The binder covered a surface made mostly of loops and strands on the head decoration protein from Azospirillum. This surface took in the target's N-terminal segment, a patch of leucine and valine side chains on its strands, and a loop in which a proline and a valine lay between acidic residues.

Target sequence: MTPASFSSQTSQPLPSLIAGDFPRVTRLVTIASGAGVLPAGAVLGRIAAGGKFTLSAAASSDGSEAVRAVLAEPVDASLSDVVAVVYLSGEFNAGELTFGAGHSAASAADALRDLSIFL

The binder was a 69-residue minibinder that faced this surface with two helices.

Starting design: SEREAEIREEMRLILKVIANSQKMIRVYQARLKKEPNGPEAKRDRRSVKWMKQLIKERRARYAELKAML

The predicted pose of the binder on its target:
Amino acid sequence: MTPASFSSQTSQPLPSLIAGDFPRVTRLVTIASGAGVLPAGAVLGRIAAGGKFTLSAAASSDGSEAVRAVLAEPVDASLSDVVAVVYLSGEFNAGELTFGAGHSAASAADALRDLSIFL
Amino acid sequence: SEREAEIREEMRLILKVIANSQKMIRVYQARLKKEPNGPEAKRDRRSVKWMKQLIKERRARYAELKAML
Repeated sequence: MTPASFSSQTSQPLPSLIAGDFPRVTRLVTIASGAGVLPAGAVLGRIAAGGKFTLSAAASSDGSEAVRAVLAEPVDASLSDVVAVVYLSGEFNAGELTFGAGHSAASAADALRDLSIFL
Repeated sequence: SEREAEIREEMRLILKVIANSQKMIRVYQARLKKEPNGPEAKRDRRSVKWMKQLIKERRARYAELKAML
């Protein structure tokens, strides 16, 4: 059964982002309008109300301050919601990630590891 | 059938993700046209090349799914 199977058949990842062979679980999520232009490797949080994702900023108070996923491909969510592929797990090159304000590879590492996202 | 519905949904999602890549390719190409030697130019060229290959792979998957219907 593969009803959300798009994730298991995601095409080639951006090679510079990948640091190892830990399995990458992917999912389609909605990136909230107003998130701006986001690169592959953007570290996202989930907005509790409605479940949309945006760049995770530590000072946010809507739930998205908690790191949750890594954006797989660049998107422009400046003016509209965008359906996009994210990684829920995997081994990533920390130097290729984009963190929102107040987060860094050092500060977010433990929370990401708890999700099976390894830097 | 349930299988046909799953195939059609995957096809629909593939088209949405292709459209995202096409939009981002246009964004990067516009920046490259204005600043062909700007600070982002090498990264933008690599991104465009990668996303074009990604679209090619996704169009092939789309065609495979369509043939199953």

All structures and outcomes described here were computed, and none was measured in an experiment. Each variant carried a substitution in the binder and was compared with the reference, meaning the best design up to that point. A substitution was carried forward only if its variant ranked higher.

## Variant 1: K23Y

K23, on helix 1 of the binder, lay against the target's D76 and formed a salt bridge with it. Replacing it with tyrosine was predicted to impair binding. The ring still rested on D76, but the salt bridge was gone, suggesting that the positive charge mattered beyond simple contact.

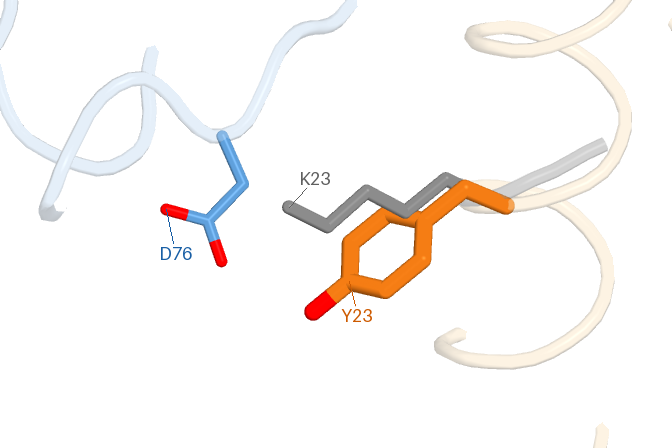
K23Y beside target D76, with the old side chain in gray, the new one in orange and the target in blue. Here and below, any dashes link polar atoms that lie close in one sampled model; the description keeps to bonds found in a majority of the models.

## Variant 2: R58F

On helix 2, phenylalanine replaced R58, the salt-bridge partner of target E73. The variant was a poorer predicted binder. In a shifted pose, F58 met target F6, L28 and V85, while binder K23 and M24 no longer packed against target D76. The new hydrophobic contacts apparently did not make up for the lost charge pair and the displacement.

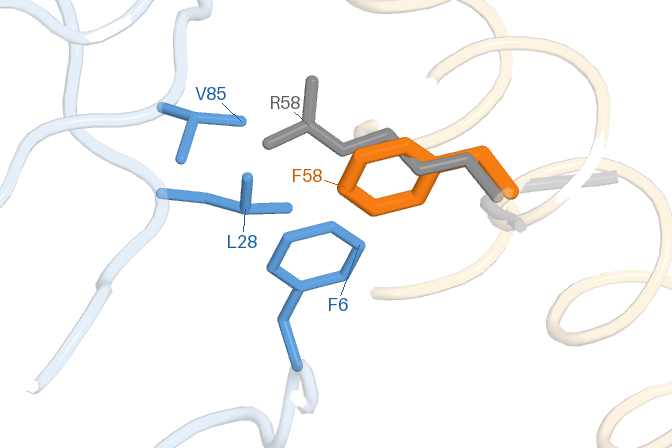
R58F with target F6, L28 and V85, the old binder superimposed on the new pose.

## Variant 3: W50S

W50, on helix 2, hydrogen-bonded to the backbone of target Q12 and nestled among P13, L14, E73 and P74. Serine here made a far poorer predicted binder. It kept a hydrogen bond to Q12 and contact with L14, but lost the other partners, and the binder moved. The broad indole ring probably served to span the two target loops, which serine is too small to do.

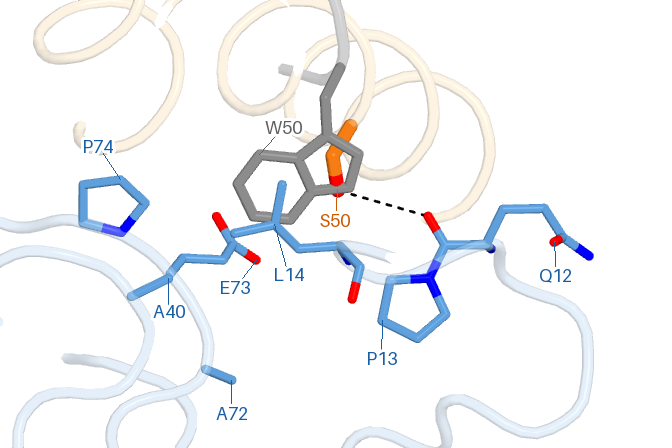
W50S among target Q12, P13, L14, E73 and P74.

## Variant 4: K16W

K16, on helix 1, rested against target V83 and was changed to tryptophan. The substitution was predicted to impair binding. W16 also lay on V83; elsewhere, binder W50 gained contact with target A40, and binder E57 lost its hydrogen bond to the target's Q12 backbone. The larger ring found no new partner, though the contacts gave no clear cause for the decline.

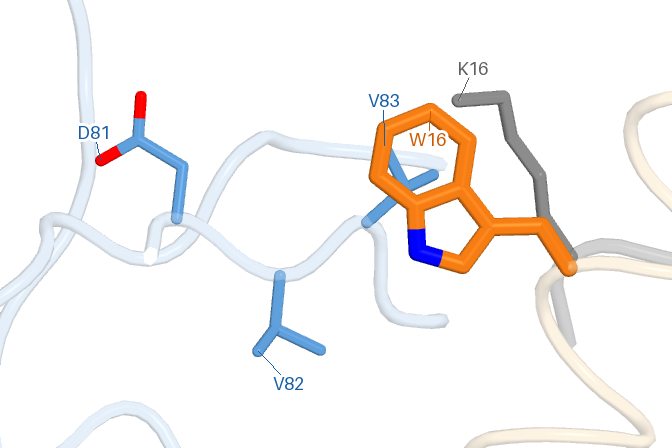
K16W beside target D81, V82 and V83.

## Variant 5: M24Y

Tyrosine replaced M24, a helix 1 residue lying along the target loop at P74, V75 and D76. This was predicted to impair binding severely. The variant could not be placed reliably on the target, so its contacts were unknown. A flexible methionine may follow the contour of this loop in a way that a rigid ring with a polar tip cannot.

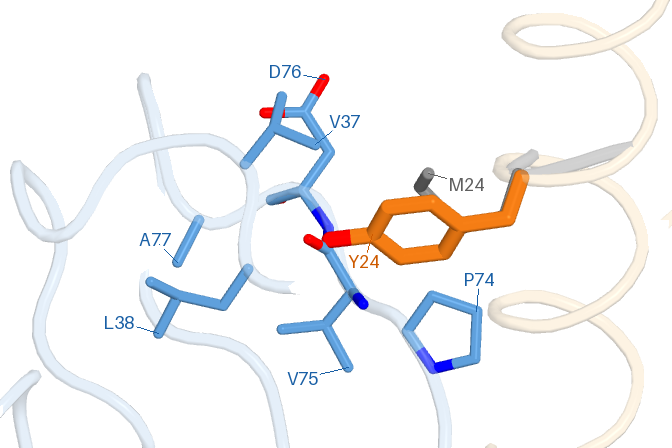
M24Y overlaid on the reference pose, near target V37, P74, V75 and D76.

## Variant 6: E57D

E57, on helix 2, touched target S11 and hydrogen-bonded both to it and to the Q12 backbone. Shortening it to aspartate gave a better predicted binder, which became the reference. D57 gave up those bonds and only grazed target T10, while binder W50 gained contact with target A40. The shorter side chain may have let helix 2 settle more comfortably, but the A40 contact had also appeared with K16W and could not alone explain the gain.

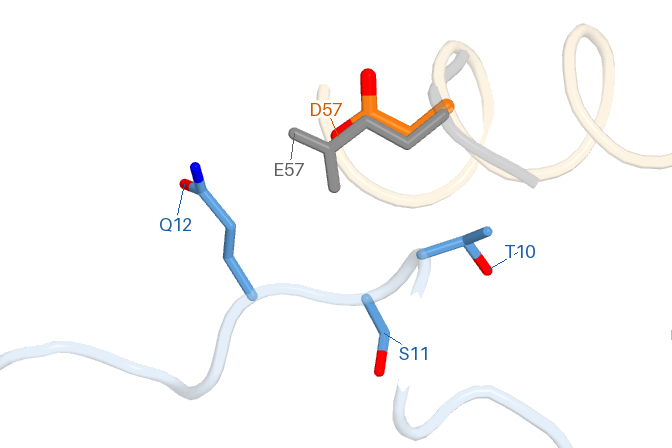
E57D beside target T10, S11 and Q12.

## Variant 7: M24K

In the new reference, binder M24 contacted target V37 as well as P74, V75 and D76. With lysine in its place, the design was a much poorer predicted binder, and no dependable pose emerged. Lysine is as flexible as methionine, so the likely problem was a charge placed against largely nonpolar side chains, even with D76 nearby.

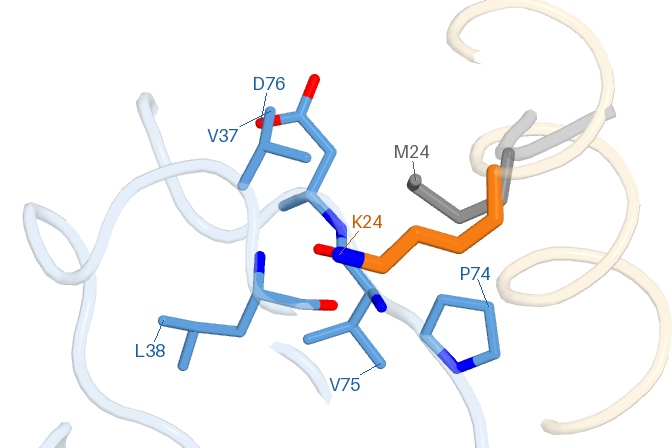
M24K overlaid on the reference pose, near target V37, P74, V75 and D76.

## Variant 8: R43K

R43, on helix 2, formed a salt bridge with target E96 in the reference. Exchanging it for lysine left predicted binding essentially unchanged, and arginine was retained. K43 made no consistent contact with the target, which suggested that this salt bridge contributed little. Exposed charge pairs often gain little over their interactions with water.

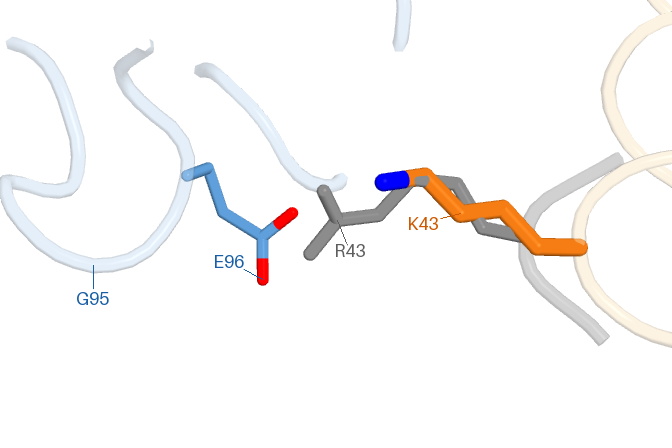
R43K near target G95 and E96.

## Variant 9: M24W

Tryptophan took the place of binder M24 against target V37, P74, V75 and D76. The result was a poorer predicted binder. W24 kept all but D76 and hydrogen-bonded to the P74 backbone, but the pose changed, and binder E10, I14 and V17 lost contact with target F6. Making room for the ring seemed to cost packing farther along helix 1.

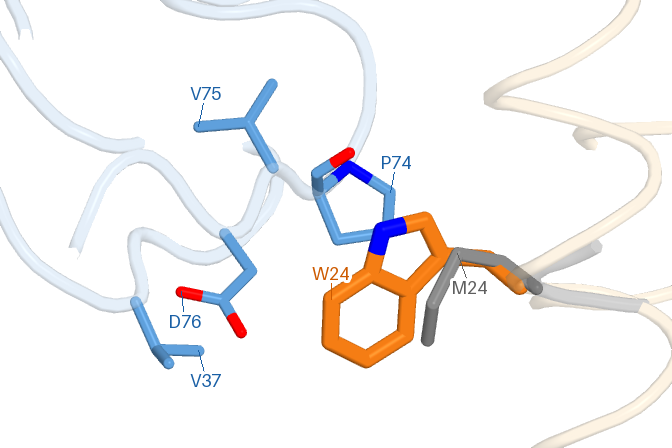
M24W with target V37, P74, V75 and D76, the old binder superimposed on the new pose.

## Variant 10: R58Y

Binder R58, still paired with target E73, was changed to tyrosine. This substitution was predicted to impair binding greatly. The binder shifted, Y58 lay on target L28 and V85, and binder E10, I14 and V17 came away from target F6. As with phenylalanine, an aromatic ring appeared to favor the hydrophobic strand patch at the expense of the original arrangement.

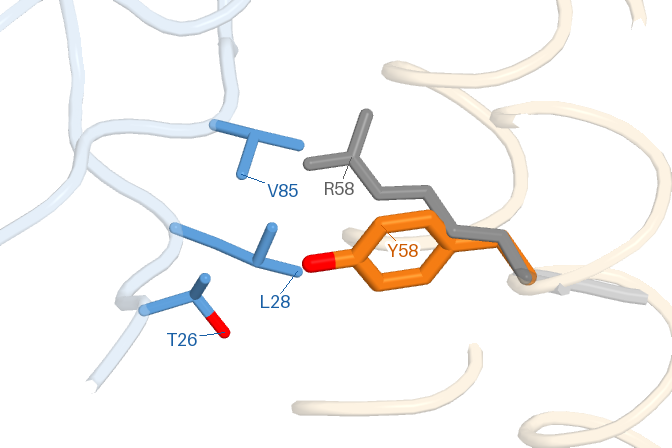
R58Y with target T26, L28 and V85, the old binder superimposed on the new pose.

## Variant 11: W50V

Valine replaced binder W50, which bonded to the target's Q12 backbone and touched P13, L14, A40, E73 and P74. A far poorer predicted binder resulted, with no trustworthy placement on the target. Hydrophobic character alone seemed insufficient, since valine has neither the reach of an indole nor its hydrogen-bond donor.

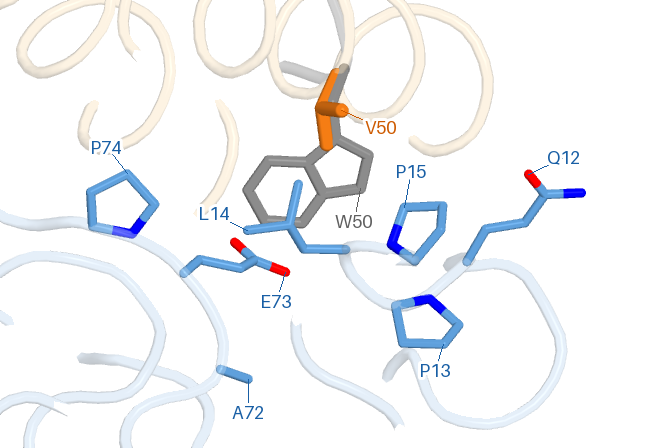
W50V overlaid on the reference pose, among target Q12, P13, L14, E73 and P74.

## Variant 12: L13A

L13, on helix 1, sat against target P3 and L28. Trimming it to alanine was predicted to impair binding. A13 scarcely reached L28, and binder N20 switched its hydrogen bond from the backbone of target V83 to that of P74. Leucine's nonpolar bulk probably helped to seat the helix on the strands.

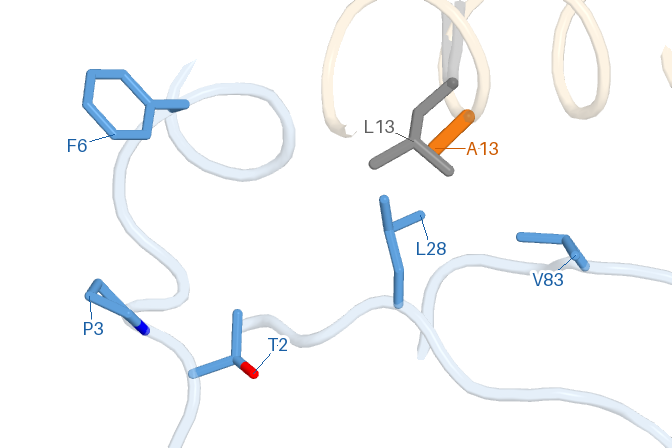
L13A among target P3, F6, L28 and V83.

## Variant 13: E10S

Serine was substituted for E10, which lay against target F6 from early in helix 1. This variant was a poorer predicted binder. S10 only brushed target P3, binder V17 also lost F6, and binder N20 again exchanged the target's V83 backbone for P74. Although glutamate is charged, its methylene groups can cover an aromatic ring, and serine was probably too short for that role.

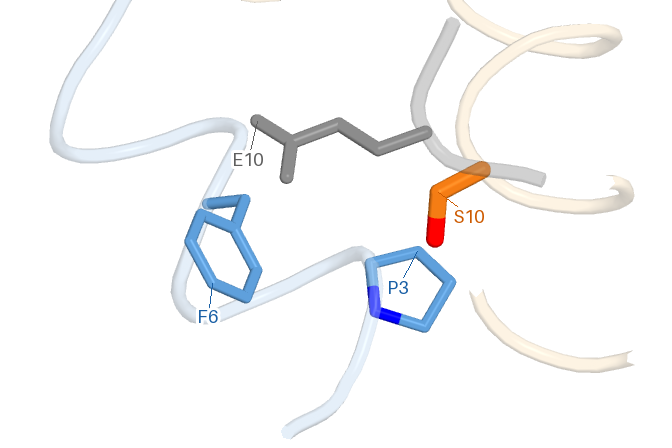
E10S beside target P3 and F6.

## Variant 14: W50I

Binder W50, lodged between the target's Q12 to L14 stretch and A40, E73 and P74, was changed to isoleucine. The change was predicted to impair binding sharply, and the pose was too uncertain to yield contacts. Together with serine and valine, this pointed to a need for a large, flat side chain that a branched aliphatic one could not meet.

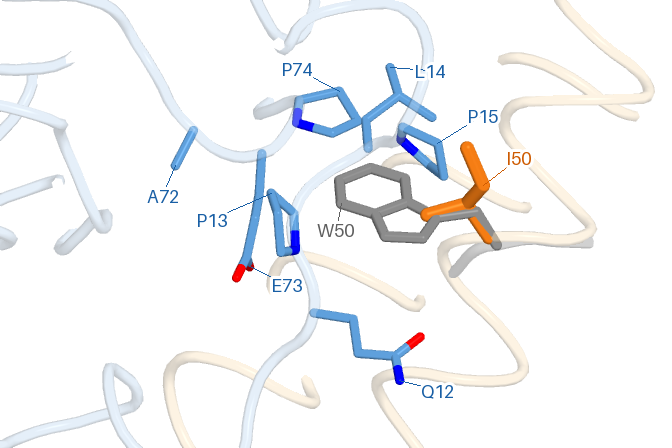
W50I overlaid on the reference pose, among target Q12, P13, L14, E73 and P74.

## Variant 15: L54N

L54, one turn from W50 on helix 2, contacted target S11 and E73. Asparagine here produced a poorer predicted binder. It made only glancing contact with target Q12 and E73, and binder W50 lost its packing against target A40 and P74. Despite its polar partners, leucine seemed to suit the site by filling space and supporting the tryptophan.

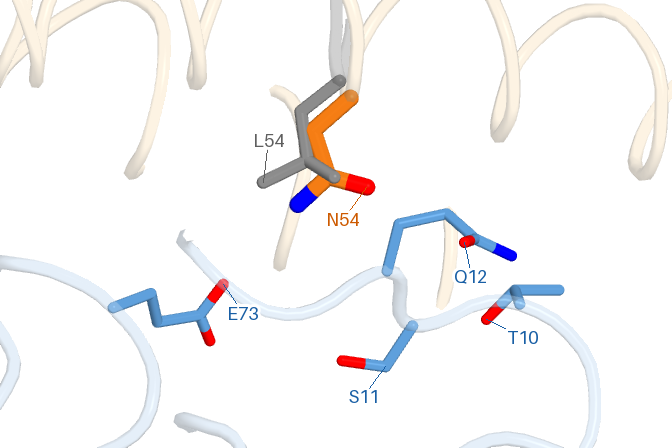
L54N near target T10, S11, Q12 and E73.

## Variant 16: K16L

Binder K16, which in this reference only skimmed target V83, was replaced by leucine. The substitution was predicted to improve binding and joined E57D in the reference. L16 touched V83 just as lightly, so the contacts did not account for the gain. Leucine's strong helix preference may have helped, an advantage that the bulkier tryptophan would not have shared.

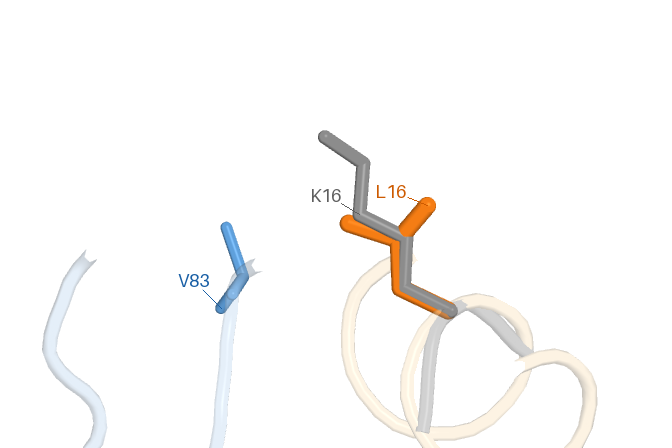
K16L beside target V83.

## Variant 17: V17L

V17, on helix 1, leaned on target F6. With leucine there, the variant was a better predicted binder and became the reference. L17 kept F6 and also reached target L28 and V85. The longer side chain probably filled the hydrophobic space between the N-terminal segment and the strands more fully, and leucine also suits a helix better than β-branched valine does.

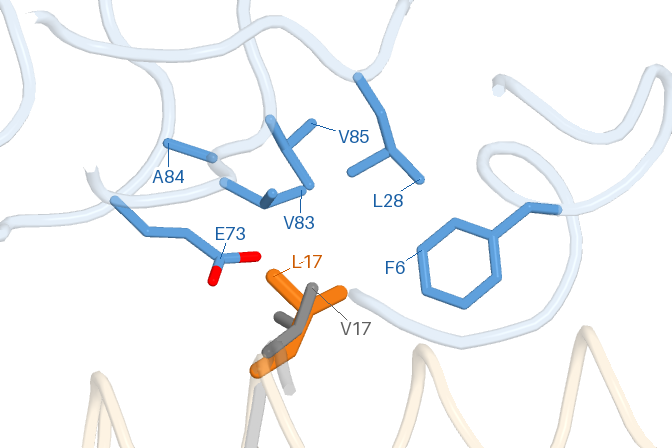
V17L among target F6, L28, V83 and V85.

## The resulting design and the target's preferences

The best design combined K16L, V17L and E57D and was a far better predicted binder than the starting design.

Final sequence: SEREAEIREEMRLILLLIANSQKMIRVYQARLKKEPNGPEAKRDRRSVKWMKQLIKDRRARYAELKAML

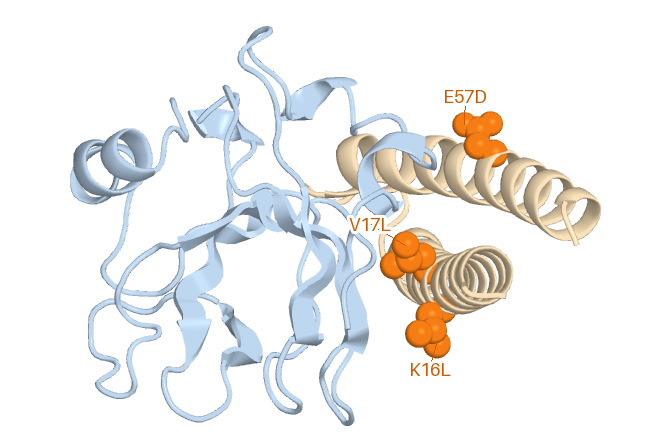
The final complex, with the target in pale blue, the binder in pale orange and the side chains changed by K16L, V17L and E57D as orange spheres.

The predictions favored an interface built around binder W50 and M24, which both met target P74. Position 50 called for tryptophan's broad ring, spanning the loops and bonding to the target's Q12 backbone; small or branched replacements were very costly. Position 24 favored a flexible, nonpolar chain over a charge or an aromatic ring.

The target's hydrophobic patch at F6, L28 and V85 was best served by leucines at binder positions 13 and 17, with E10 long enough to cover F6. Leucine was also preferred at 54, next to the tryptophan, and at the peripheral position 16. At 57, the shorter aspartate was favored even though it gave up hydrogen bonds.

Positive side chains at binder positions 23 and 58 suited target D76 and E73, whereas the salt bridge from position 43 appeared dispensable. The predictions argued against trading the charges at 23 and 58 for aromatic rings, shrinking the side chains that covered the hydrophobic patch, or adding bulk that gained local contacts while drawing helix 1 away from target F6.